# A nanobody against a gammaproteobacterial N-acetyltransferase domain

The surface covered here, on an N-acetyltransferase domain-containing protein from Gammaproteobacteria, joins the protein's N-terminal strand to a neighboring helix. Both offer hydrophobic patches bordered by polar and charged side chains.

Target: MEITIRLIETESIEDKGIFETLFREYLSGFSVELDLSVIAQLFALPYLHGFISFVDNKPAGFAVCFESFSTYRAQRVMNIHDFMVSDNFRGKGVGKAQLNGIEQYCRDNDYLKITLEVGDDNVAAKKLYSSLDYEDYRLVLKGQQHWQKYLN

Starting nanobody: QVQLVETGGGLVQAGGSLRLSCAASGRTSILPTMAWFRQAPGTEREFVALINKSGDTRYADSVKGRFVISRDNDKNMAYLQMNSLKSEDTAIYYCGATKEFIISSTVSPSLIDYWGQGTQVTVSS

This is the structural model for those sequences.
């Protein structure tokens, strides 16, 4: 079983089509209809880093990532916003391979760290992330809080 | 379009060494994966080594400990240092490159986007 991952080329019709198919599957699990204008807006963002994973050259999953910047370290930070493995490829190690590929991309491009959010009840995802040395920063960095305000 | 050109092939005695070079040219960013494959007469093209942009490497079991892949990202070059050569290393050696990060241990020719024309390595006994 051959597993690969690549960065989405936002001008690629092929990459966009593969992403649309996988993203539609992803949204169906949340009872959300795909709005193609969302994909068009997403692909126009200069800080988007999208990834598609393949198993034996077949699309198997995707990640939607956004970068930010640490001013103290003068290095970029990669946030994994959406992370998906297609149901047809579950239980085959694709999720771990997808994370490994994103990490390699980040190392190749001098990123400081990777961040993500995971639901407290998502035992499978938490086990996957901890197996690759991700940590819950609430347990490590107790002096910092994240605050928000909705503007509409 | 990426073009790959291999150099450094030739005839060498068993136990000897050769260094292969691969020059990448064309209007493209530095590709994340460069690799060497080889093909002996009557066989399929087989994986030898790969190297990613940050310098992490992987080798076929048959060459591990004897061959060293490296790359120079500034010159867009990849190299294969072949030491302790054996007659079974006789083959045409191909440089390959892809935009894919190859995560699984299996590395087939189908994962490679661009190929060089190959360079002959002949190991005499």
């Amino acid at each position: 079983m051959e597993i690969t991952i690549r960065l989405i080329e936002t001008e690629s019709i092929e990459d966009k089509g593969i992403f649309e198919t996988l993203f539609r599957e992803y949204l169906s699990g949340f009872s959300v209809e795909l709005d193609l204008s969302v994909i068009a807006q997403l692909f126009a963002l200069p800080y988007l880093h999208g990834f598609i994973s393949f198993v034996d050259n077949k699309p198997a999953g995707f990640a939607v990532c956004f970068e930010s910047f640490s001013t103290y370290r003068a290095q970029r930070v990669m946030n994994i916003h959406d992370f998906m493995v297609s149901d047809n490829f579950r239980g085959k190690g694709v999720g771990k391979a997808q994370l490994n590929g994103i990490e390699q991309y980040c190392r190749d491009n001098d990123y400081l760290k990777i961040t993500l959010e995971v639901g407290d009840d998502n035992v499978a995802a938490k086990k996957l992330y901890s197996s690759l040395d991700y940590e819950d920063y609430r347990l490590v960095l107790k002096g910092q809080q994240h605050w928000q305000k909705y503007l509409n | 379009q990426v073009q790959l050109v291999e150099t450094g092939g030739g005839l060498v005695q068993a136990g000897g060494s050769l260094r292969l070079s691969c020059a990448a040219s064309g209007r493209t960013s530095i590709l994340p994966t460069m690799a060497w494959f080889r093909q002996a007469p009557g066989t399929e093209r087989e994986f030898v080594a790969l190297i990613n942009k940050s310098g992490d490497t992987r080798y076929a079991d048959s060459v591990k400990g004897r061959f060293v892949i490296s790359r120079d990202n500034d010159k867009n070059m990849a190299y294969l240092q072949m030491n302790s050569l054996k007659s079974e290393d006789t083959a045409i050696y191909y440089c390959g490159a892809t935009k894919e990060f190859i995560i699984s241990s299996t590395v087939s020719p189908s994962l490679i986007d661009y190929w060089g024309q190959g360079t002959q390595v002949t190991v005499s006994s």

Numbering is sequential along each chain, with no antibody scheme. The binder's CDR3 runs along the target strand, pairing backbones with Ile3 and Ile5, while CDR2 meets the helix near target Gln104 and Asp108.

Nothing here was made or tested; all structures and binding effects are computed. Each candidate adds binder replacements to the best design so far and is compared with it.

## p.Asp56Thr and p.Leu111Val

Binder Asp56 grazes target Gln104, and Leu111 rests against target Glu2 and Thr4. Predicted affinity is essentially unchanged, and neither replacement is kept. Both new residues retain the old contacts, suggesting that a smaller aliphatic group suffices at 111.

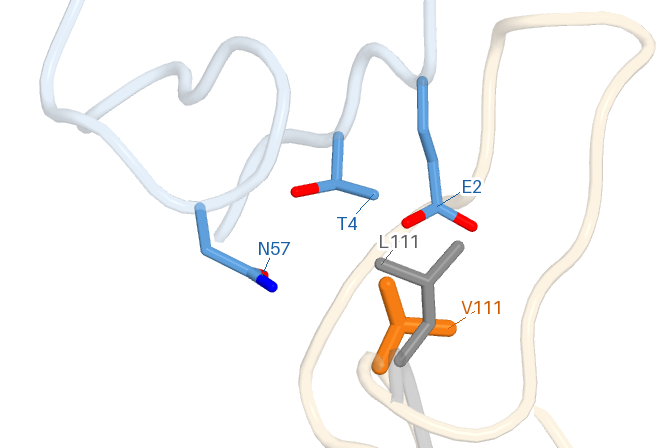
p.Leu111Val beside target Glu2, Thr4 and Asn57, with the old side chain gray, the new one orange and target residues blue. Throughout, dashed lines are the polar contacts of just the one model drawn; the description keeps to bonds found in a majority of the models.

## p.Ile102Asn and p.Ile103His

Binder Ile102 touches target Thr4. Ile103 pairs with the target's Ile3 backbone and nestles among Ile5, Ala97, Asn100 and Gly101. Predicted affinity falls sharply, and the pair is dropped. The binder cannot be placed reliably, perhaps because polar groups suit this largely hydrophobic patch poorly.

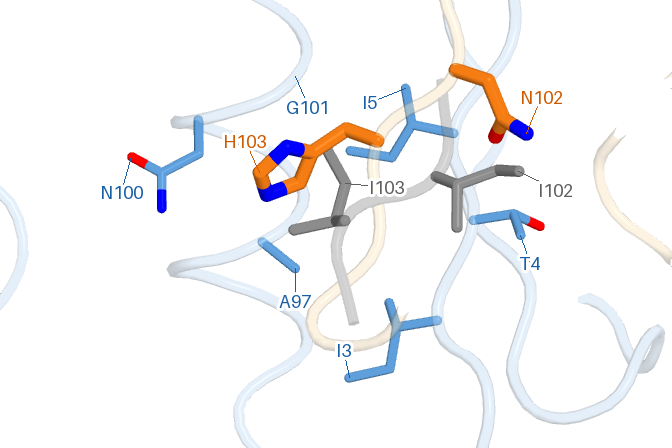
p.Ile102Asn and p.Ile103His near target Ile3, Thr4, Ile5 and Ala97.

## p.Lys99Arg

Binder Lys99 forms a salt bridge with target Glu9 while lying against the like-charged Arg6. The replacement is predicted to strengthen binding and is carried forward. Arginine keeps those contacts, adds a salt bridge to target Asp15 and hydrogen-bonds to the Leu7 backbone. Its broad guanidinium group probably spans partners that lysine cannot reach together.

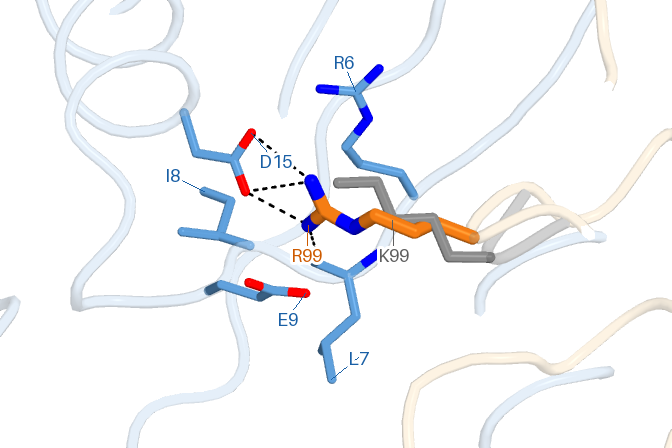
p.Lys99Arg among target Arg6, Leu7, Glu9 and Asp15.

## p.Ser110Ala and p.Leu111Phe

Binder Ser110 hydrogen-bonds to target Asn57, while Leu111 lies over target Glu2 and Thr4. This candidate is expected to be a much weaker binder and is discarded. No dependable arrangement emerges; either the missing hydroxyl or the bulky ring could be responsible.

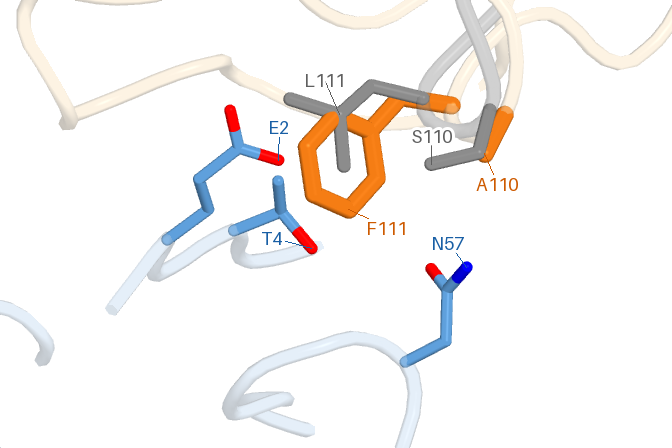
p.Ser110Ala and p.Leu111Phe by target Glu2, Thr4 and Asn57.

## p.Ile103Thr

Binder Ile103 fills the space between strand and helix, against target Ile5, Ala97 and Asn100. Predicted affinity decreases steeply, so isoleucine stays. The modelled placement becomes uncertain from this replacement alone. Threonine is also β-branched, but smaller and polar, so the site likely needs hydrophobic bulk.

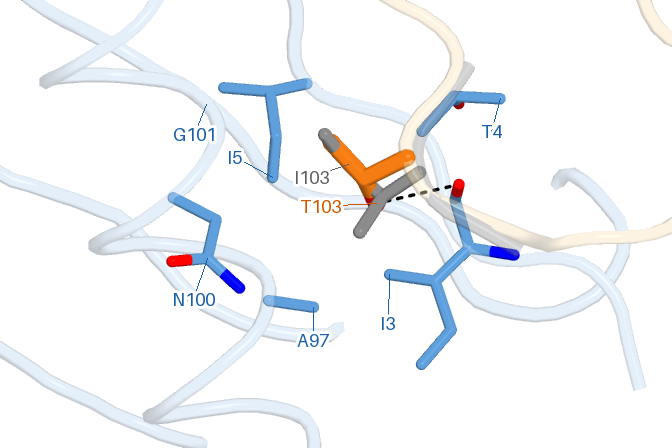
p.Ile103Thr among target Ile3, Ile5, Ala97 and Asn100.

## p.Lys53Ile and p.Phe101Val

Binder Lys53 leans on target Asp108. Phe101 pairs with the target's Ile5 backbone and covers Gln104 and Tyr105. The score hardly moves, and neither replacement is adopted. Ile53 still touches Asp108, while Val101 keeps the pairing and trades Tyr105 for packing against Ile5. A smaller hydrophobe seems tolerable here.

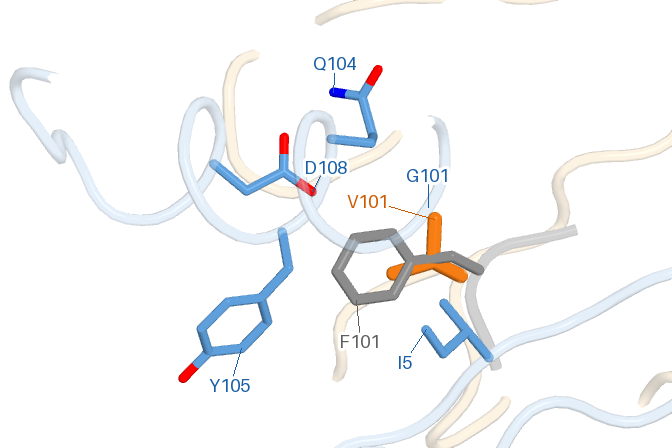
p.Phe101Val near target Ile5, Gln104 and Tyr105.

## p.Lys53Arg and p.Arg99Lys

Binder Lys53 contacts target Asp108, and Arg99 engages target Leu7, Glu9 and Asp15. Together the replacements are predicted to weaken binding, and both are rejected. Arg53 simply preserves the old contact, whereas Lys99 loses Leu7 and Asp15. Undoing the earlier gain at 99 is the likely cause.

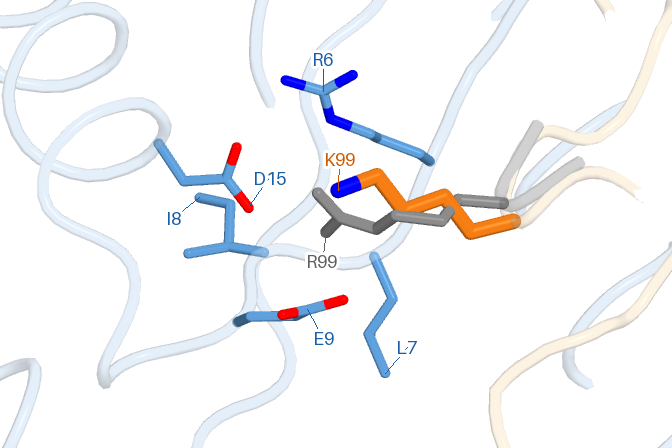
p.Arg99Lys beside target Leu7, Glu9 and Asp15.

## p.Ser104Thr and p.Thr106Gly

Binder Ser104 bonds to the target's Ile3 backbone through both its own backbone and its hydroxyl; Thr106 touches target Glu2. Predicted affinity holds about level, and the best design so far stands. Thr104 loses the backbone pairing but keeps the hydroxyl bond, and Gly106 only brushes Glu2. The side chain at 106 appears dispensable.

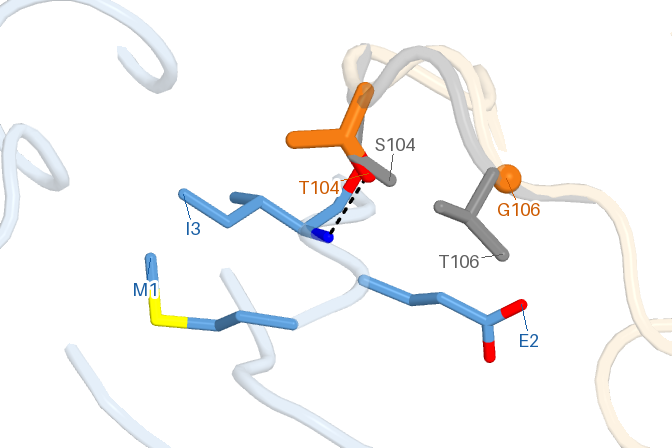
p.Ser104Thr and p.Thr106Gly alongside target Met1, Glu2 and Ile3.

## p.Ser110Gly and p.Leu111Phe

The original binder residues meet target Asn57 (Ser110) and Glu2 and Thr4 (Leu111). The candidate is far inferior by the score and is set aside. Again its position on the target is unresolved. Phe111 is common to both such candidates, but each also removes Ser110, so the cause remains ambiguous.

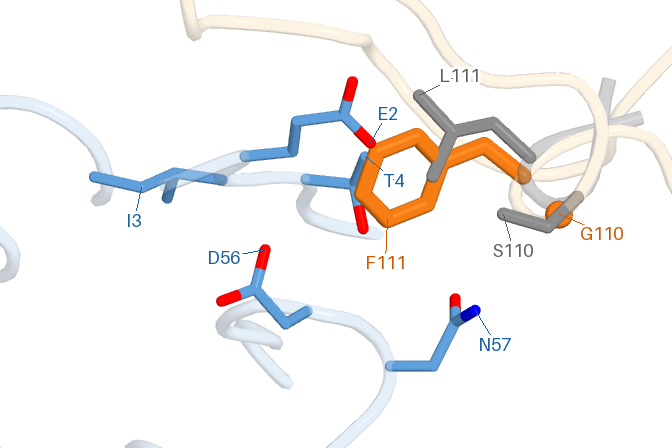
p.Ser110Gly and p.Leu111Phe near target Glu2, Thr4 and Asn57.

## p.Ser54Gly and p.Ser108Asn

Binder Ser54 hydrogen-bonds to target Gln104 and Asp108, and binder Ser108 to target Glu2. Predicted affinity falls, and the pair goes no further. Asn108 still bonds to Glu2, though no longer through its backbone, and Gly54 scarcely reaches the helix. Lost hydrogen bonds at either site could explain the decline.

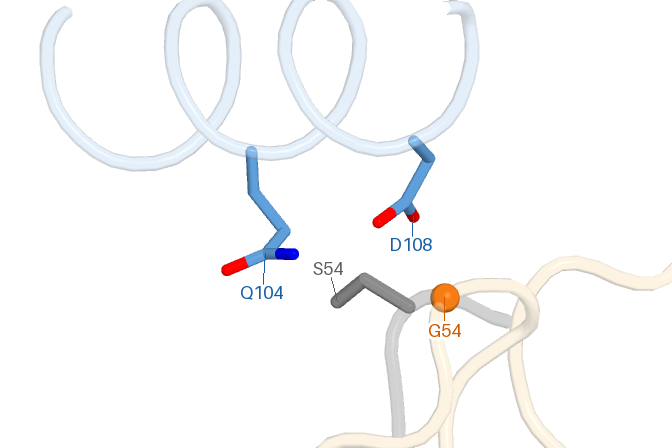
p.Ser54Gly opposite target Gln104 and Asp108.

## p.Thr106Ile

Binder Thr106 sits against target Glu2. The variant is expected to be a weaker binder, so threonine remains. Isoleucine makes the same contact, leaving the result without a clear structural explanation.

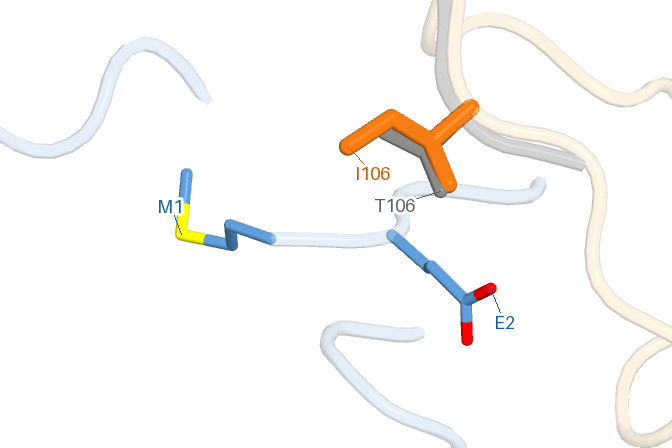
p.Thr106Ile next to target Met1 and Glu2.

## p.Arg27His and p.Phe101Gln

Binder Arg27, in CDR1, forms a salt bridge with target Glu9, while Phe101 covers target Gln104 and Tyr105. This combination is predicted to weaken binding greatly and is abandoned. His27 has no stable target contact. Gln101 stays paired with target Ile5 but leaves the helix. Both the lost charge and the lost hydrophobic cover may matter.

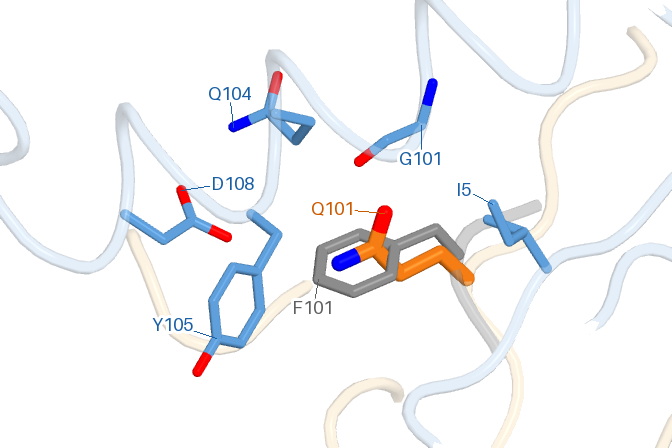
p.Phe101Gln near target Ile5, Gln104 and Tyr105.

## p.Ser54Lys and p.Phe101Tyr

Binder Ser54 bonds to target Gln104 and Asp108, close to where Phe101 lies on the helix. Predicted affinity rises, and both replacements join the best design so far. Lys54 gives up serine's side-chain bonds but forms a salt bridge with target Asp110. Tyr101 preserves the ring's packing and adds a hydrogen bond to target Asp108. Each plausibly complements the acidic end of the helix.

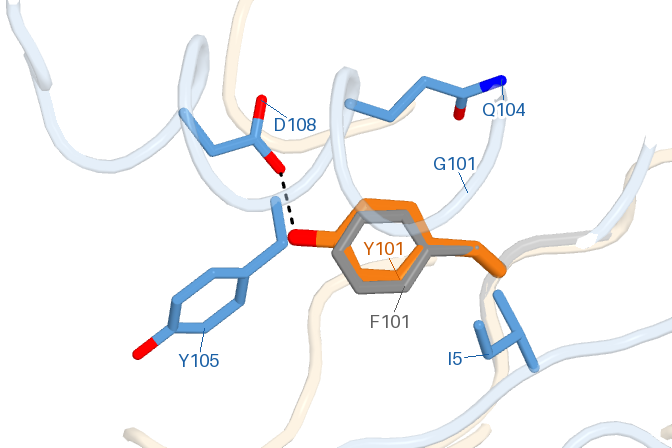
p.Phe101Tyr with target Ile5, Gln104, Tyr105 and Asp108.

## p.Asn52Ile and p.Glu100Asp

Binder Asn52 now only skims target Gln104 and Asp108. Glu100 forms a salt bridge with target Arg6, bonds to Thr4 and touches Phe54. Predicted affinity increases substantially, and both replacements are retained. Ile52 settles against Gln104 and Asp108, while Asp100 keeps its polar partners and exchanges target Phe54 for Ile5. The binder's Lys53 also gains a backbone bond to Asp108. A closer fit is the likely reason, though neither replacement can be credited alone.

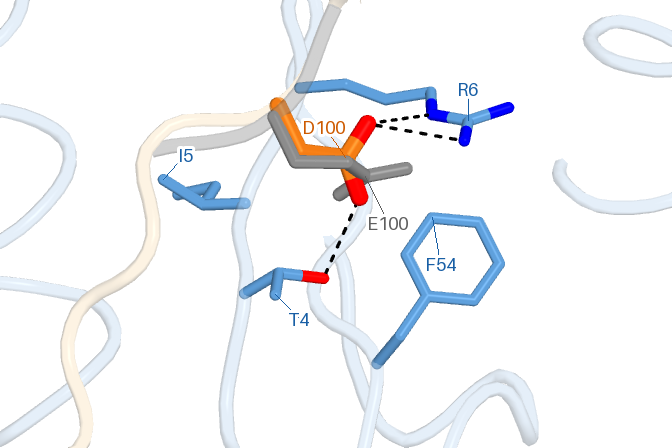
p.Glu100Asp among target Thr4, Ile5, Arg6 and Phe54.

## p.Lys53Tyr

Binder Lys53 hydrogen-bonds to target Asn109 and, through its backbone, to Asp108. Tyrosine is predicted to weaken binding and is not kept. It touches Asp108 but loses those bonds. Binder Ile52 also loses its packing and Lys54 its backbone bond, suggesting that the ring unsettles CDR2.

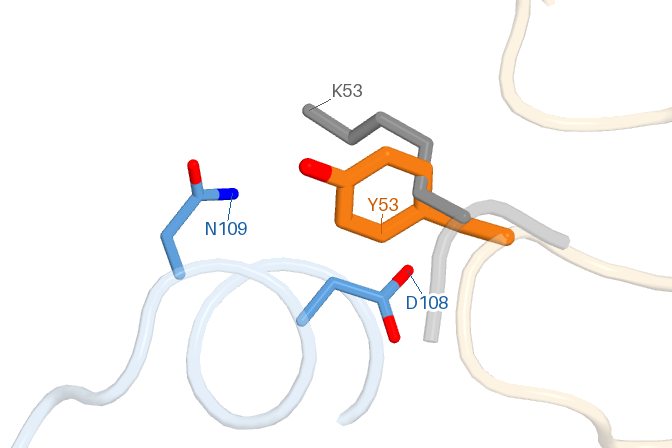
p.Lys53Tyr beside target Asp108 and Asn109.

## p.Ser104Ala and p.Ser110Asp

Binder Ser104 offers its hydroxyl to the target's Ile3 backbone, and Ser110 bonds through its backbone to target Asn57. Predicted affinity falls a long way, ruling out the pair. Ala104 retains backbone pairing but loses the hydroxyl bond and packing against Ile3, while Asp110 keeps the Asn57 bond. The missing hydroxyl is a plausible cause, although the added negative charge may contribute.

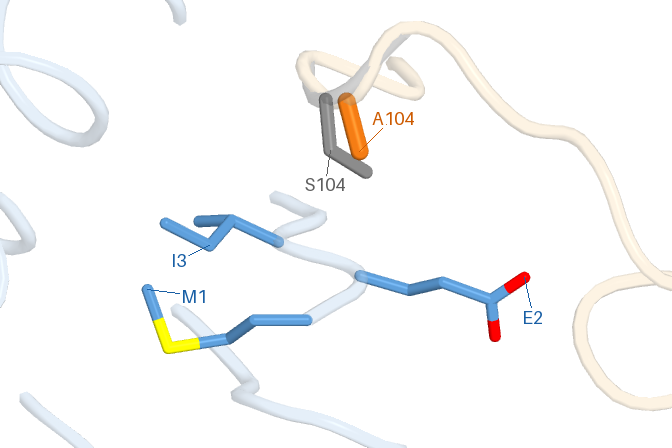
p.Ser104Ala alongside target Met1, Glu2 and Ile3.

## p.Tyr101Phe and p.Thr106Ala

Binder Tyr101 hydrogen-bonds to target Asp108, and Thr106 now lightly touches target Met1 and Glu2. This candidate is inferior by the score and is not adopted. Phe101 keeps the packing without the hydrogen bond, and Ala106 still grazes Glu2. Since glycine was tolerated at 106, losing the tyrosine hydroxyl is the likelier explanation.

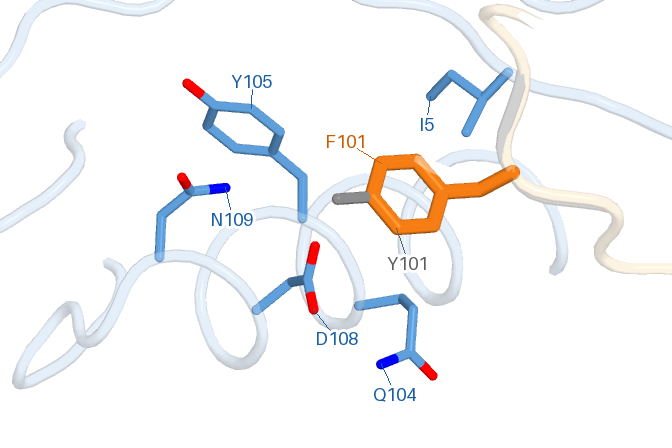
p.Tyr101Phe near target Gln104, Tyr105 and Asp108.

## The overall best design

The best design carries p.Asn52Ile, p.Ser54Lys, p.Lys99Arg, p.Glu100Asp and p.Phe101Tyr. It is expected to be a much stronger binder than the start, and its interface is modelled with confidence.

Final nanobody: QVQLVETGGGLVQAGGSLRLSCAASGRTSILPTMAWFRQAPGTEREFVALIIKKGDTRYADSVKGRFVISRDNDKNMAYLQMNSLKSEDTAIYYCGATRDYIISSTVSPSLIDYWGQGTQVTVSS

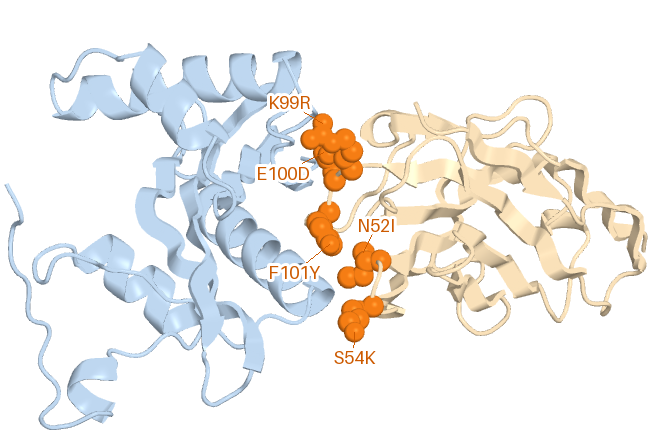
The final complex, with the target pale blue, the binder pale orange and side chains that differ from the start as orange spheres.

## What this target wants

The predictions favor a CDR3 that pairs with the target's Ile3 and Ile5 backbone and places hydrophobic bulk, binder Ile103, between strand and helix. Along that loop they favor arginine at 99 for target Glu9 and Asp15, a short acid at 100 for Arg6, tyrosine at 101 to cover the helix and reach Asp108, and probably a small hydroxyl-bearing residue at 104.

In CDR2, the preferred combination is isoleucine at 52 against target Gln104 and Asp108, lysine at 53 near Asn109, and lysine at 54 facing Asp110. Apart from Arg99, the gains came in pairs, so individual contributions are uncertain.

The predictions argue against threonine at binder position 103, tyrosine at 53 and isoleucine at 106. On the weaker evidence of paired replacements, they also discourage other polar residues at 102 and 103, glutamine at 101, glycine at 54, phenylalanine at 111, and removing binder Arg27 or Ser110.